Nanobody variants against an HPt domain-containing protein

The target is an HPt domain-containing protein from Paracoccaceae.

Target sequence: MVHGLDANSAAQLNAGLARIRERFISSLSDRIDSFYELLSDLQDDTRWAESCAELRANAHKLHGICGSVGFAAIGENAARLEQKIDSLGPDLHRNNIDDVRSLLNCLLDEMEQNLDAA

Starting nanobody: QVQLVESGGGVVQPGRSLRLSCAASGFILGSYSVGWYRQAPGKQRELVARIDPRDGSINYADSVKGRFTISRDNSKNTMYLQMNSLKPEDTAVYYCAAQRGGRSLEWLSHWGQGTQVTVSS

In silico complex, binder last:
């Protein structure tokens, strides 16, 4: 019923979408902190496998959220990271995670570009 | 209650050493580009040293290479600047800063209030 919206209803919808996006942007700082911790763990001989599992889970959730709130570039980078981890599967090894680290850096680049200075 | 608090400044003779500390509260220092800047009277603020949060690589100003060492202790949420072989030209107010965000290092910037370092000849 898109063509049935009047100017007041459209303004309320736009305000609602803006609040949802604002809440997502407010969450980015904490998400970035978590991904940096996982980046550090990824480079640790005893924690790298757990880091990959947590990266996969967090990337999956982030992709789902971004599809709902319109941050497509973040969502696409999150999906690529998840897909890379899945593609390694049982062949995941300490020496073959360079691509995981590279895709995590791309995701961090994208999230940081969306941080609100306020 | 985001804060950066510098300490360790003072007055020293040329050739001596000082160690500056910068303690962070209210945010996690390890996810920021962290660094030291300085501003001498009548001059623009200039970068002294910076640590990249992803690979730990360090960028020093040419004027301090070999004399100054930046470091970070994430367990204490603190960074340091070891200043050796100090010269009168190092006299300045030293600021610690933590920056992250999009296209500009100023996008999410936290700055300390500064600590005076004076190298008197």
């Amino acid at each position: 019923m898109v063509h049935g919206l009047d100017a007041n209803s459209a303004a309320q919808l736009n305000a609602g979408l803006a609040r949802i996006r604002e809440r997502f942007i407010s969450s980015l700082s904490d998400r970035i902190d978590s991904f940096y911790e996982l980046l550090s763990d990824l480079q640790d001989d005893t924690r790298w496998a757990e880091s990959c599992a947590e990266l996969r889970a967090n990337a999956h959730k982030l992709h789902g959220i971004c599809g709902s709130v319109g941050f497509a570039a973040i969502g696409e980078n999150a999906a690529r990271l998840e897909q890379k981890i899945d593609s390694l599967g049982p062949d995941l090894h300490r020496n073959n995670i360079d691509d995981v680290r590279s895709l995590l850096n791309c995701l961090l680049d994208e999230m940081e570009q969306n941080l609100d200075a306020a | 209650q985001v804060q950066l608090v510098e300490s360790g400044g003072g007055v020293v003779q040329p050739g001596r050493s000082l160690r500056l500390s910068c303690a962070a509260s209210g945010f996690i220092l390890g996810s920021y580009s962290v660094g030291w800047y300085r501003q001498a009277p009548g001059k623009q603020r200039e970068l002294v040293a910076r640590i990249d949060p992803r690979d730990g690589s360090i960028n020093y100003a040419d004027s301090v290479k070999g004399r100054f060492t930046i470091s970070r202790d994430n367990s204490k949420n603190t960074m340091y600047l070891q200043m050796n072989s100090l010269k009168p030209e190092d006299t300045a107010v030293y600021y610690c800063a933590a920056q992250r965000g999009g296209r500009s290092l100023e996008w999410l910037s936290h700055w300390g209030q500064g600590t005076q370092v004076t190298v008197s000849s």

All structures and binding changes here are computed predictions, and none is confirmed by measurement.

Where R100G is made in the binder's CDR3 (numbering is sequential along each chain), predicted affinity falls sharply. R100 forms a salt bridge with target D33, hydrogen-bonds to target S29 and rests against target I32. Glycine has no side chain for any of this, which probably explains why the variant cannot be placed reliably. The starting design remains the current lead.

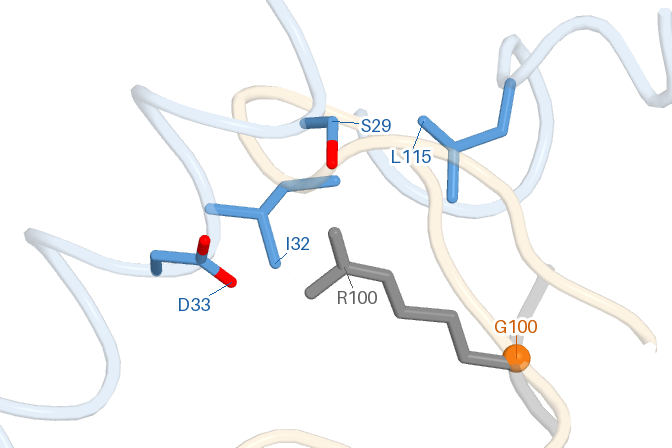
R100G overlaid on the earlier pose, with the old side chain gray, the new residue orange and target S29, I32 and D33 blue. These views use one predicted model apiece and draw its polar contacts as dashes; the text goes by what most predictions agree on, which may be fewer bonds.

The R100N variant is built from the current lead and is predicted to be a much weaker binder. It also has no dependable pose. Asparagine can hydrogen-bond, but it is short and neutral, so polarity alone seems a poor substitute for arginine's reach and charge beside target D33.

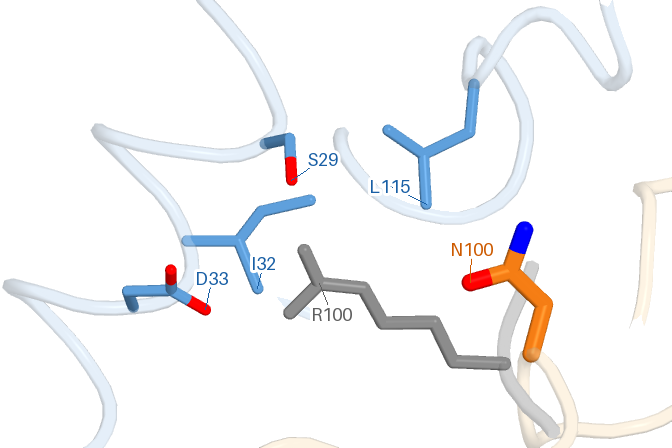
R100N overlaid on the earlier pose, with target S29, I32 and D33.

The G101K variant is expected to lose much of its affinity. Binder G101 only grazes target E112, and a lysine might look like a good partner for that acid, yet no convincing complex emerges. CDR3 may need glycine's small size or backbone freedom here.

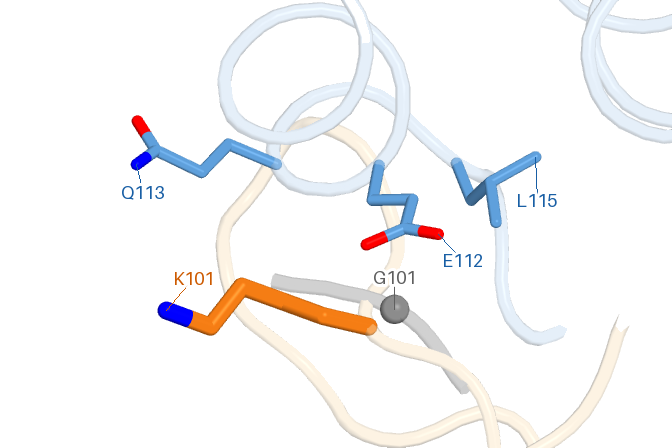
G101K overlaid on the earlier pose, with target E112, Q113 and L115.

Within the binder's CDR2, P53V increases predicted affinity. Both residues lie against target Y36, but the pose shifts. Binder S31, R54 and R100 gain packing against target E37, N105 and Y36, respectively. Binder I28 leaves target D33, and the hydrogen bonds from binder S31 to target D33 and binder R100 to target S29 disappear. Valine may let the loop settle better by removing proline's constraint while staying compact and nonpolar. This becomes the current lead.

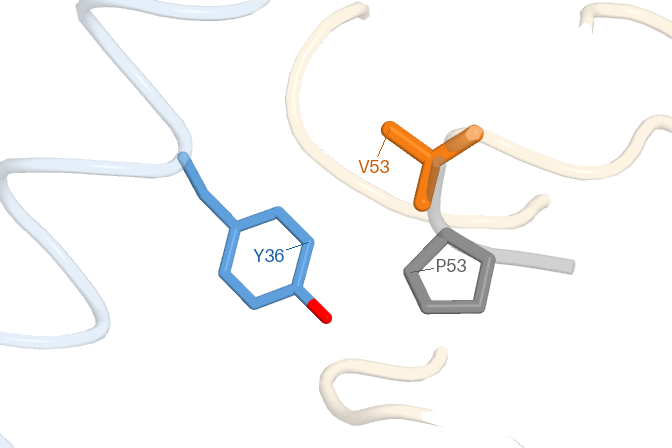
P53V beside target Y36.

Where I28T, G56L and W107Y are made together, modelled affinity climbs. In CDR1, T28 only brushes target E37, which I28 lies against in the lead. In CDR2, L56 reaches target Q43, where glycine has no lasting contact. In CDR3, Y107 keeps an aromatic ring on target L115. Hydrogen bonds also appear from binder S31 to target E37 and from the binder's R54 backbone to target N105. No single edit can take the credit, and all three are carried forward.

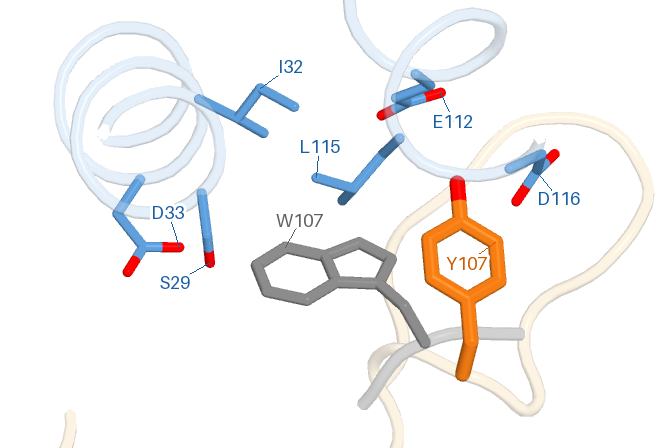
W107Y with target I32, D33, L115 and D116.

The variant combining R100K, G102S and Y107R is predicted to bind more weakly than the current lead. Binder K100 keeps the salt bridge to target D33 and the packing against target D33 and Y36. Binder S102 retains the backbone hydrogen bond to target E112 and adds one from its side chain, while binder R107 mostly lets go of target L115. The contacts do not single out a cause, but an added hydrogen bond clearly guarantees nothing.

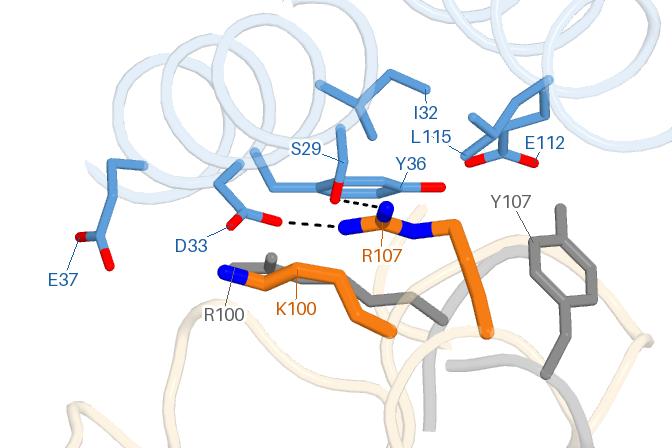
R100K and Y107R with target D33, Y36, E37 and L115.

The variant with G30Y, S31H and R54L is expected to lose a great deal of affinity, and its placement is uncertain. In the lead, the binder's G30 backbone hydrogen-bonds to target S40, while binder S31 sits against target Y36 and E37 and hydrogen-bonds to the latter. Binder R54 forms salt bridges with target D109 and E112, hydrogen-bonds to target Y36 and N105, and lies along target N105 and L108. Losing that network is a plausible cause, although the bulkier CDR1 residues could also contribute.

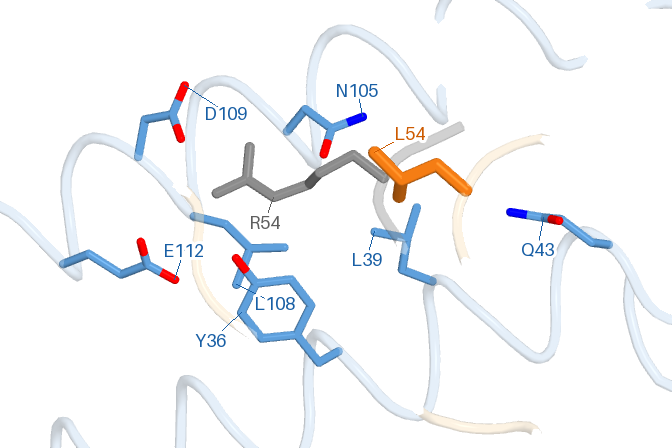
R54L with target Y36, N105, L108, D109 and E112.

Within the binder, D55W leaves predicted affinity about the same. This CDR2 aspartate hardly reaches target Q43, whereas tryptophan spreads over target R101, S102 and N105, and binder R54 gains a hydrogen bond to target N105. The extra contacts bring no evident benefit, so the lead keeps D55.

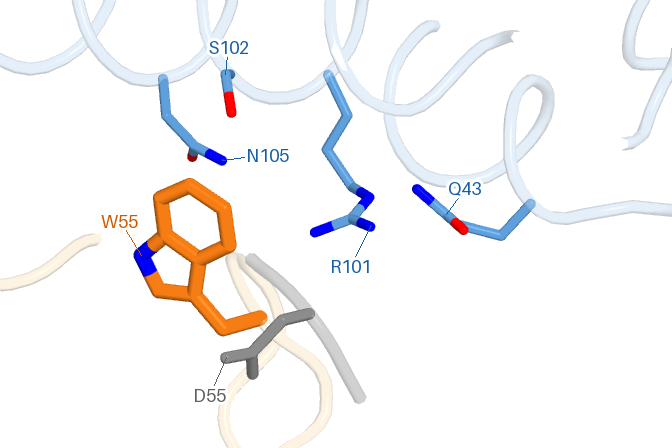
D55W with target Q43, R101, S102 and N105.

Where R100S, G101R and G102E are made, computed affinity drops steeply. Binder S100 loses the salt bridge to target D33 and has no stable contact. The glycines' backbone hydrogen bonds to target Y36 and E112 go too, leaving binder R101 against target E112 and binder E102 near the like charge of target D116. The pose shifts, with binder T28 and S31 now hydrogen-bonding to target D33 and S31 leaving target E37. The backbone hydrogen bond to target Q43 passes from binder V53 to R54. Lost anchoring, a changed loop shape and repulsion may all contribute.

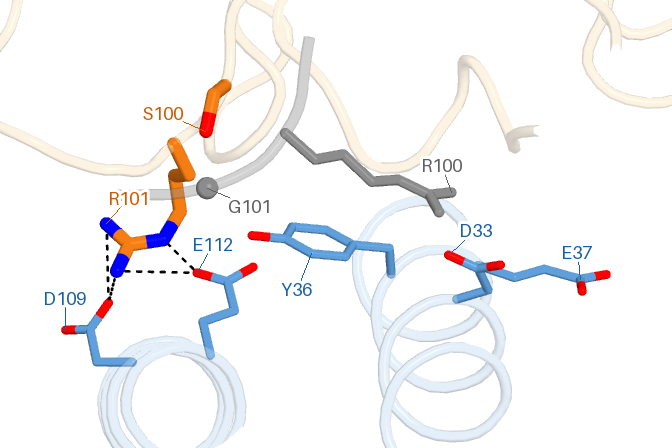
R100S and G101R with target D33, Y36 and E112.

The variant carrying R54L, G101H and L108I is predicted to be a far weaker binder, with no trustworthy pose. Leucine cannot reproduce binder R54's salt bridges to target D109 and E112, and histidine may disturb the G101 backbone that hydrogen-bonds to target Y36. Binder L108 has no lasting contact, so the first two edits are the likelier causes, though neither is isolated.

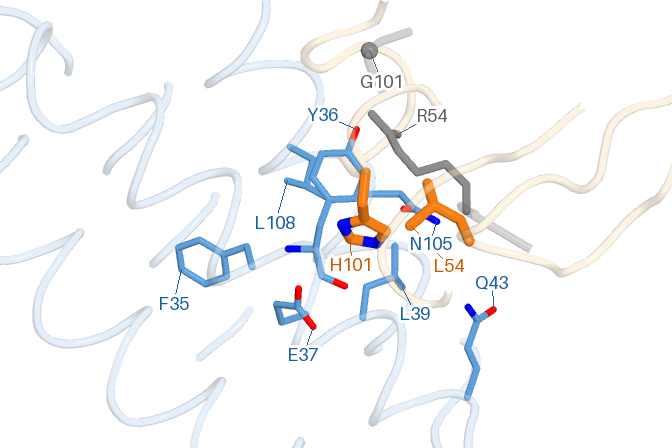
R54L and G101H overlaid on the earlier pose, with target Y36, L39, N105 and L108.

The L108K variant is expected to gain affinity. In place of the binder's unengaged CDR3 leucine, lysine forms a salt bridge with target D33, and neighbouring binder Y107 gains a hydrogen bond to the same aspartate. A long, positive side chain appears to suit this acidic patch. This variant becomes the current lead.

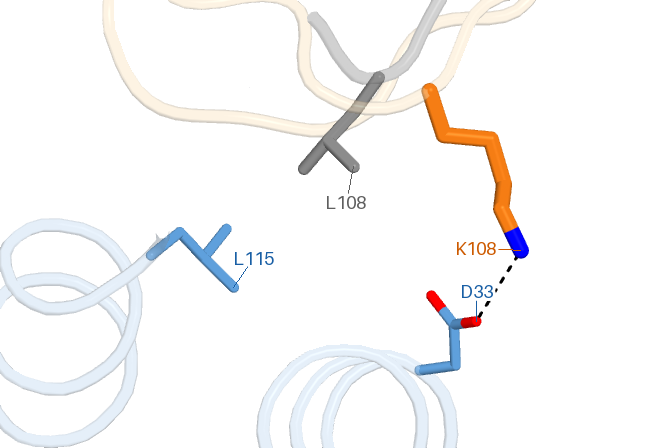
Binder L108K with target D33 and L115.

Within the binder, R54N decreases predicted affinity. Asparagine still touches and hydrogen-bonds to target N105, but gives up target Y36 and L108 and the salt bridges to target D109 and E112. A short, neutral amide seems able to do only part of arginine's job.

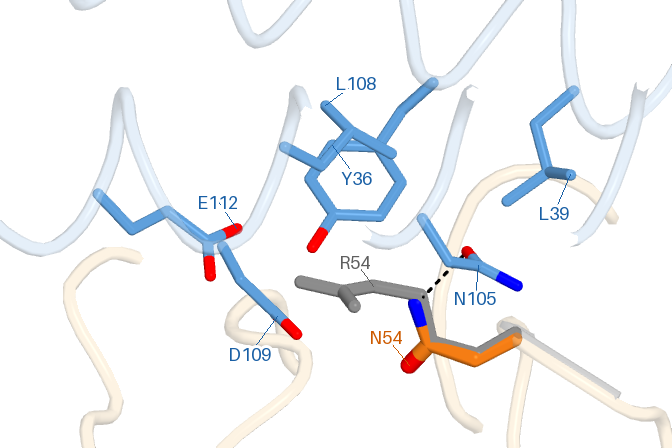
R54N with target Y36, N105, L108, D109 and E112.

Where Y107R is made alone, modelled affinity is roughly preserved. Tyrosine lies against target I32 and L115 and hydrogen-bonds to target D33, while arginine merely skims target L115, so those contacts appear dispensable here. This points toward R100K or G102S in the earlier combined loss, although that variant lacks binder K108. The lead keeps Y107.

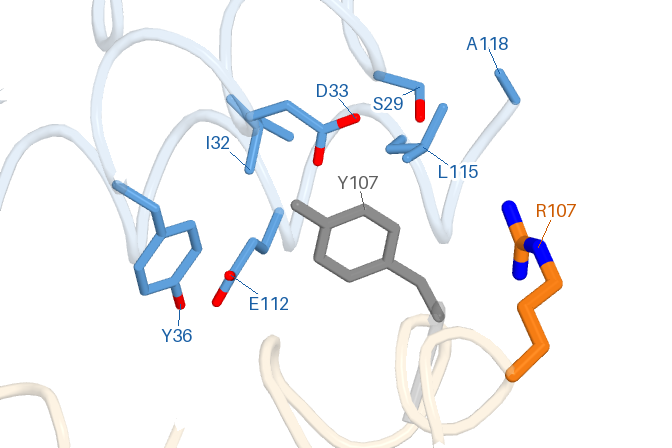
Y107R with target I32, D33 and L115.

The R54Q variant, built from the current lead, is predicted to bind far more weakly. It cannot be positioned with confidence. Like asparagine, glutamine lacks the charge to pair with target D109 and E112, which probably accounts for part of the loss. The contacts do not explain why the longer amide fares worse.

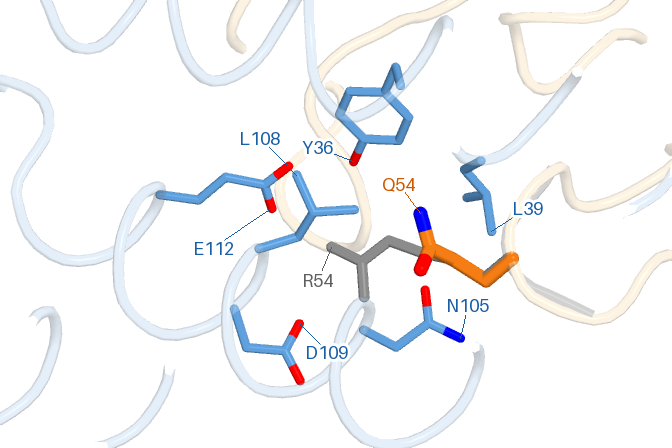
R54Q overlaid on the earlier pose, with target Y36, N105, D109 and E112.

The V53W variant is expected to lose affinity by a wide margin. Binder V53 sits against target Y36 and hydrogen-bonds through its backbone to target Q43. Tryptophan keeps neither interaction and makes only glancing contact with target L39, S40 and Q43. Its ring system is probably too large for a spot that suits valine.

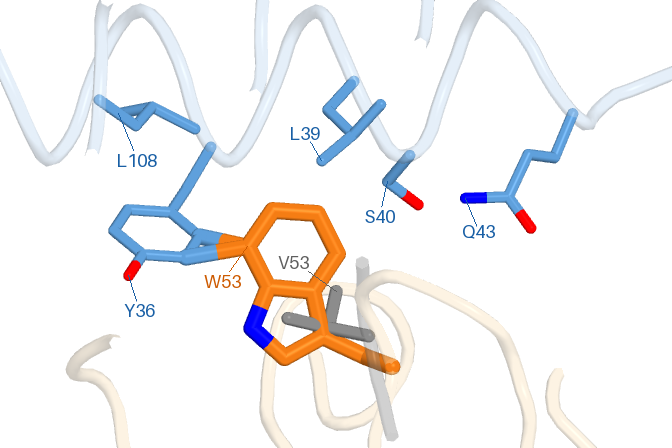
V53W with target Y36, L39, S40 and Q43.

Within the binder, R103S does not appreciably alter predicted affinity. Neither residue at this CDR3 position holds a contact with the target, suggesting that positive charge does little without a partner in reach. The lead is unchanged.

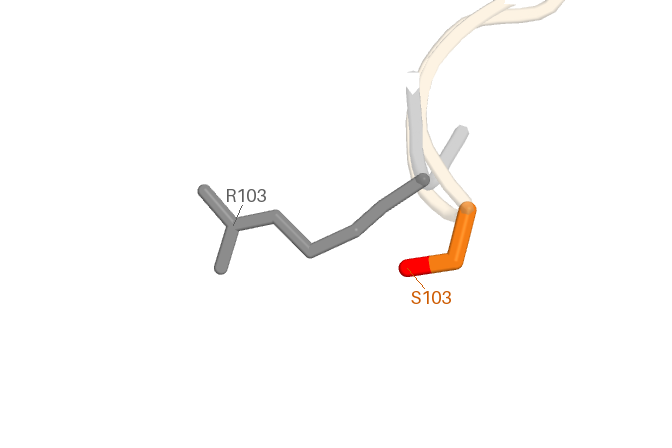
R103S, with no target residue close enough to be drawn.

The best design overall carries I28T, P53V, G56L, W107Y and L108K. It is predicted to bind far better than the start, and its modelled interface is moderately confident.

Final sequence: QVQLVESGGGVVQPGRSLRLSCAASGFTLGSYSVGWYRQAPGKQRELVARIDVRDLSINYADSVKGRFTISRDNSKNTMYLQMNSLKPEDTAVYYCAAQRGGRSLEYKSHWGQGTQVTVSS

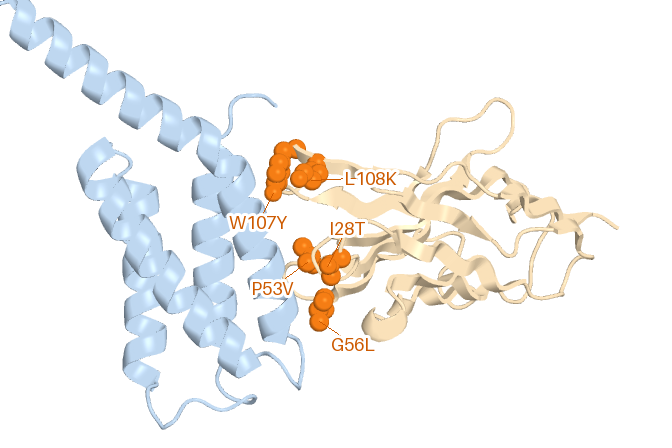
The whole final complex, with the target pale blue, the binder pale orange and side chains that differ from the start as orange spheres.

Against this target, the predictions favor long, positive side chains aimed at the acids on its helices. Binder position 54 wants arginine, which reaches target D109 and E112 while also engaging target Y36, N105 and L108. Binder R100 pairs with target D33 and E37, and binder K108 reinforces the hold on target D33. Against target Y36, a compact nonpolar valine does best among the residues tried at binder position 53.

The predictions also favor keeping binder G101, since every variant replacing it does far worse. Binder G30, S31, L56 and G102 meet target S40, E37, Q43 and E112, respectively, but none is tested alone. Binder positions 55, 103 and 107 tolerate the single edits tried. The changes to avoid are neutral replacements for binder R54 or R100, bulk at 53 or 101, and possibly an acid at 102 near target D116.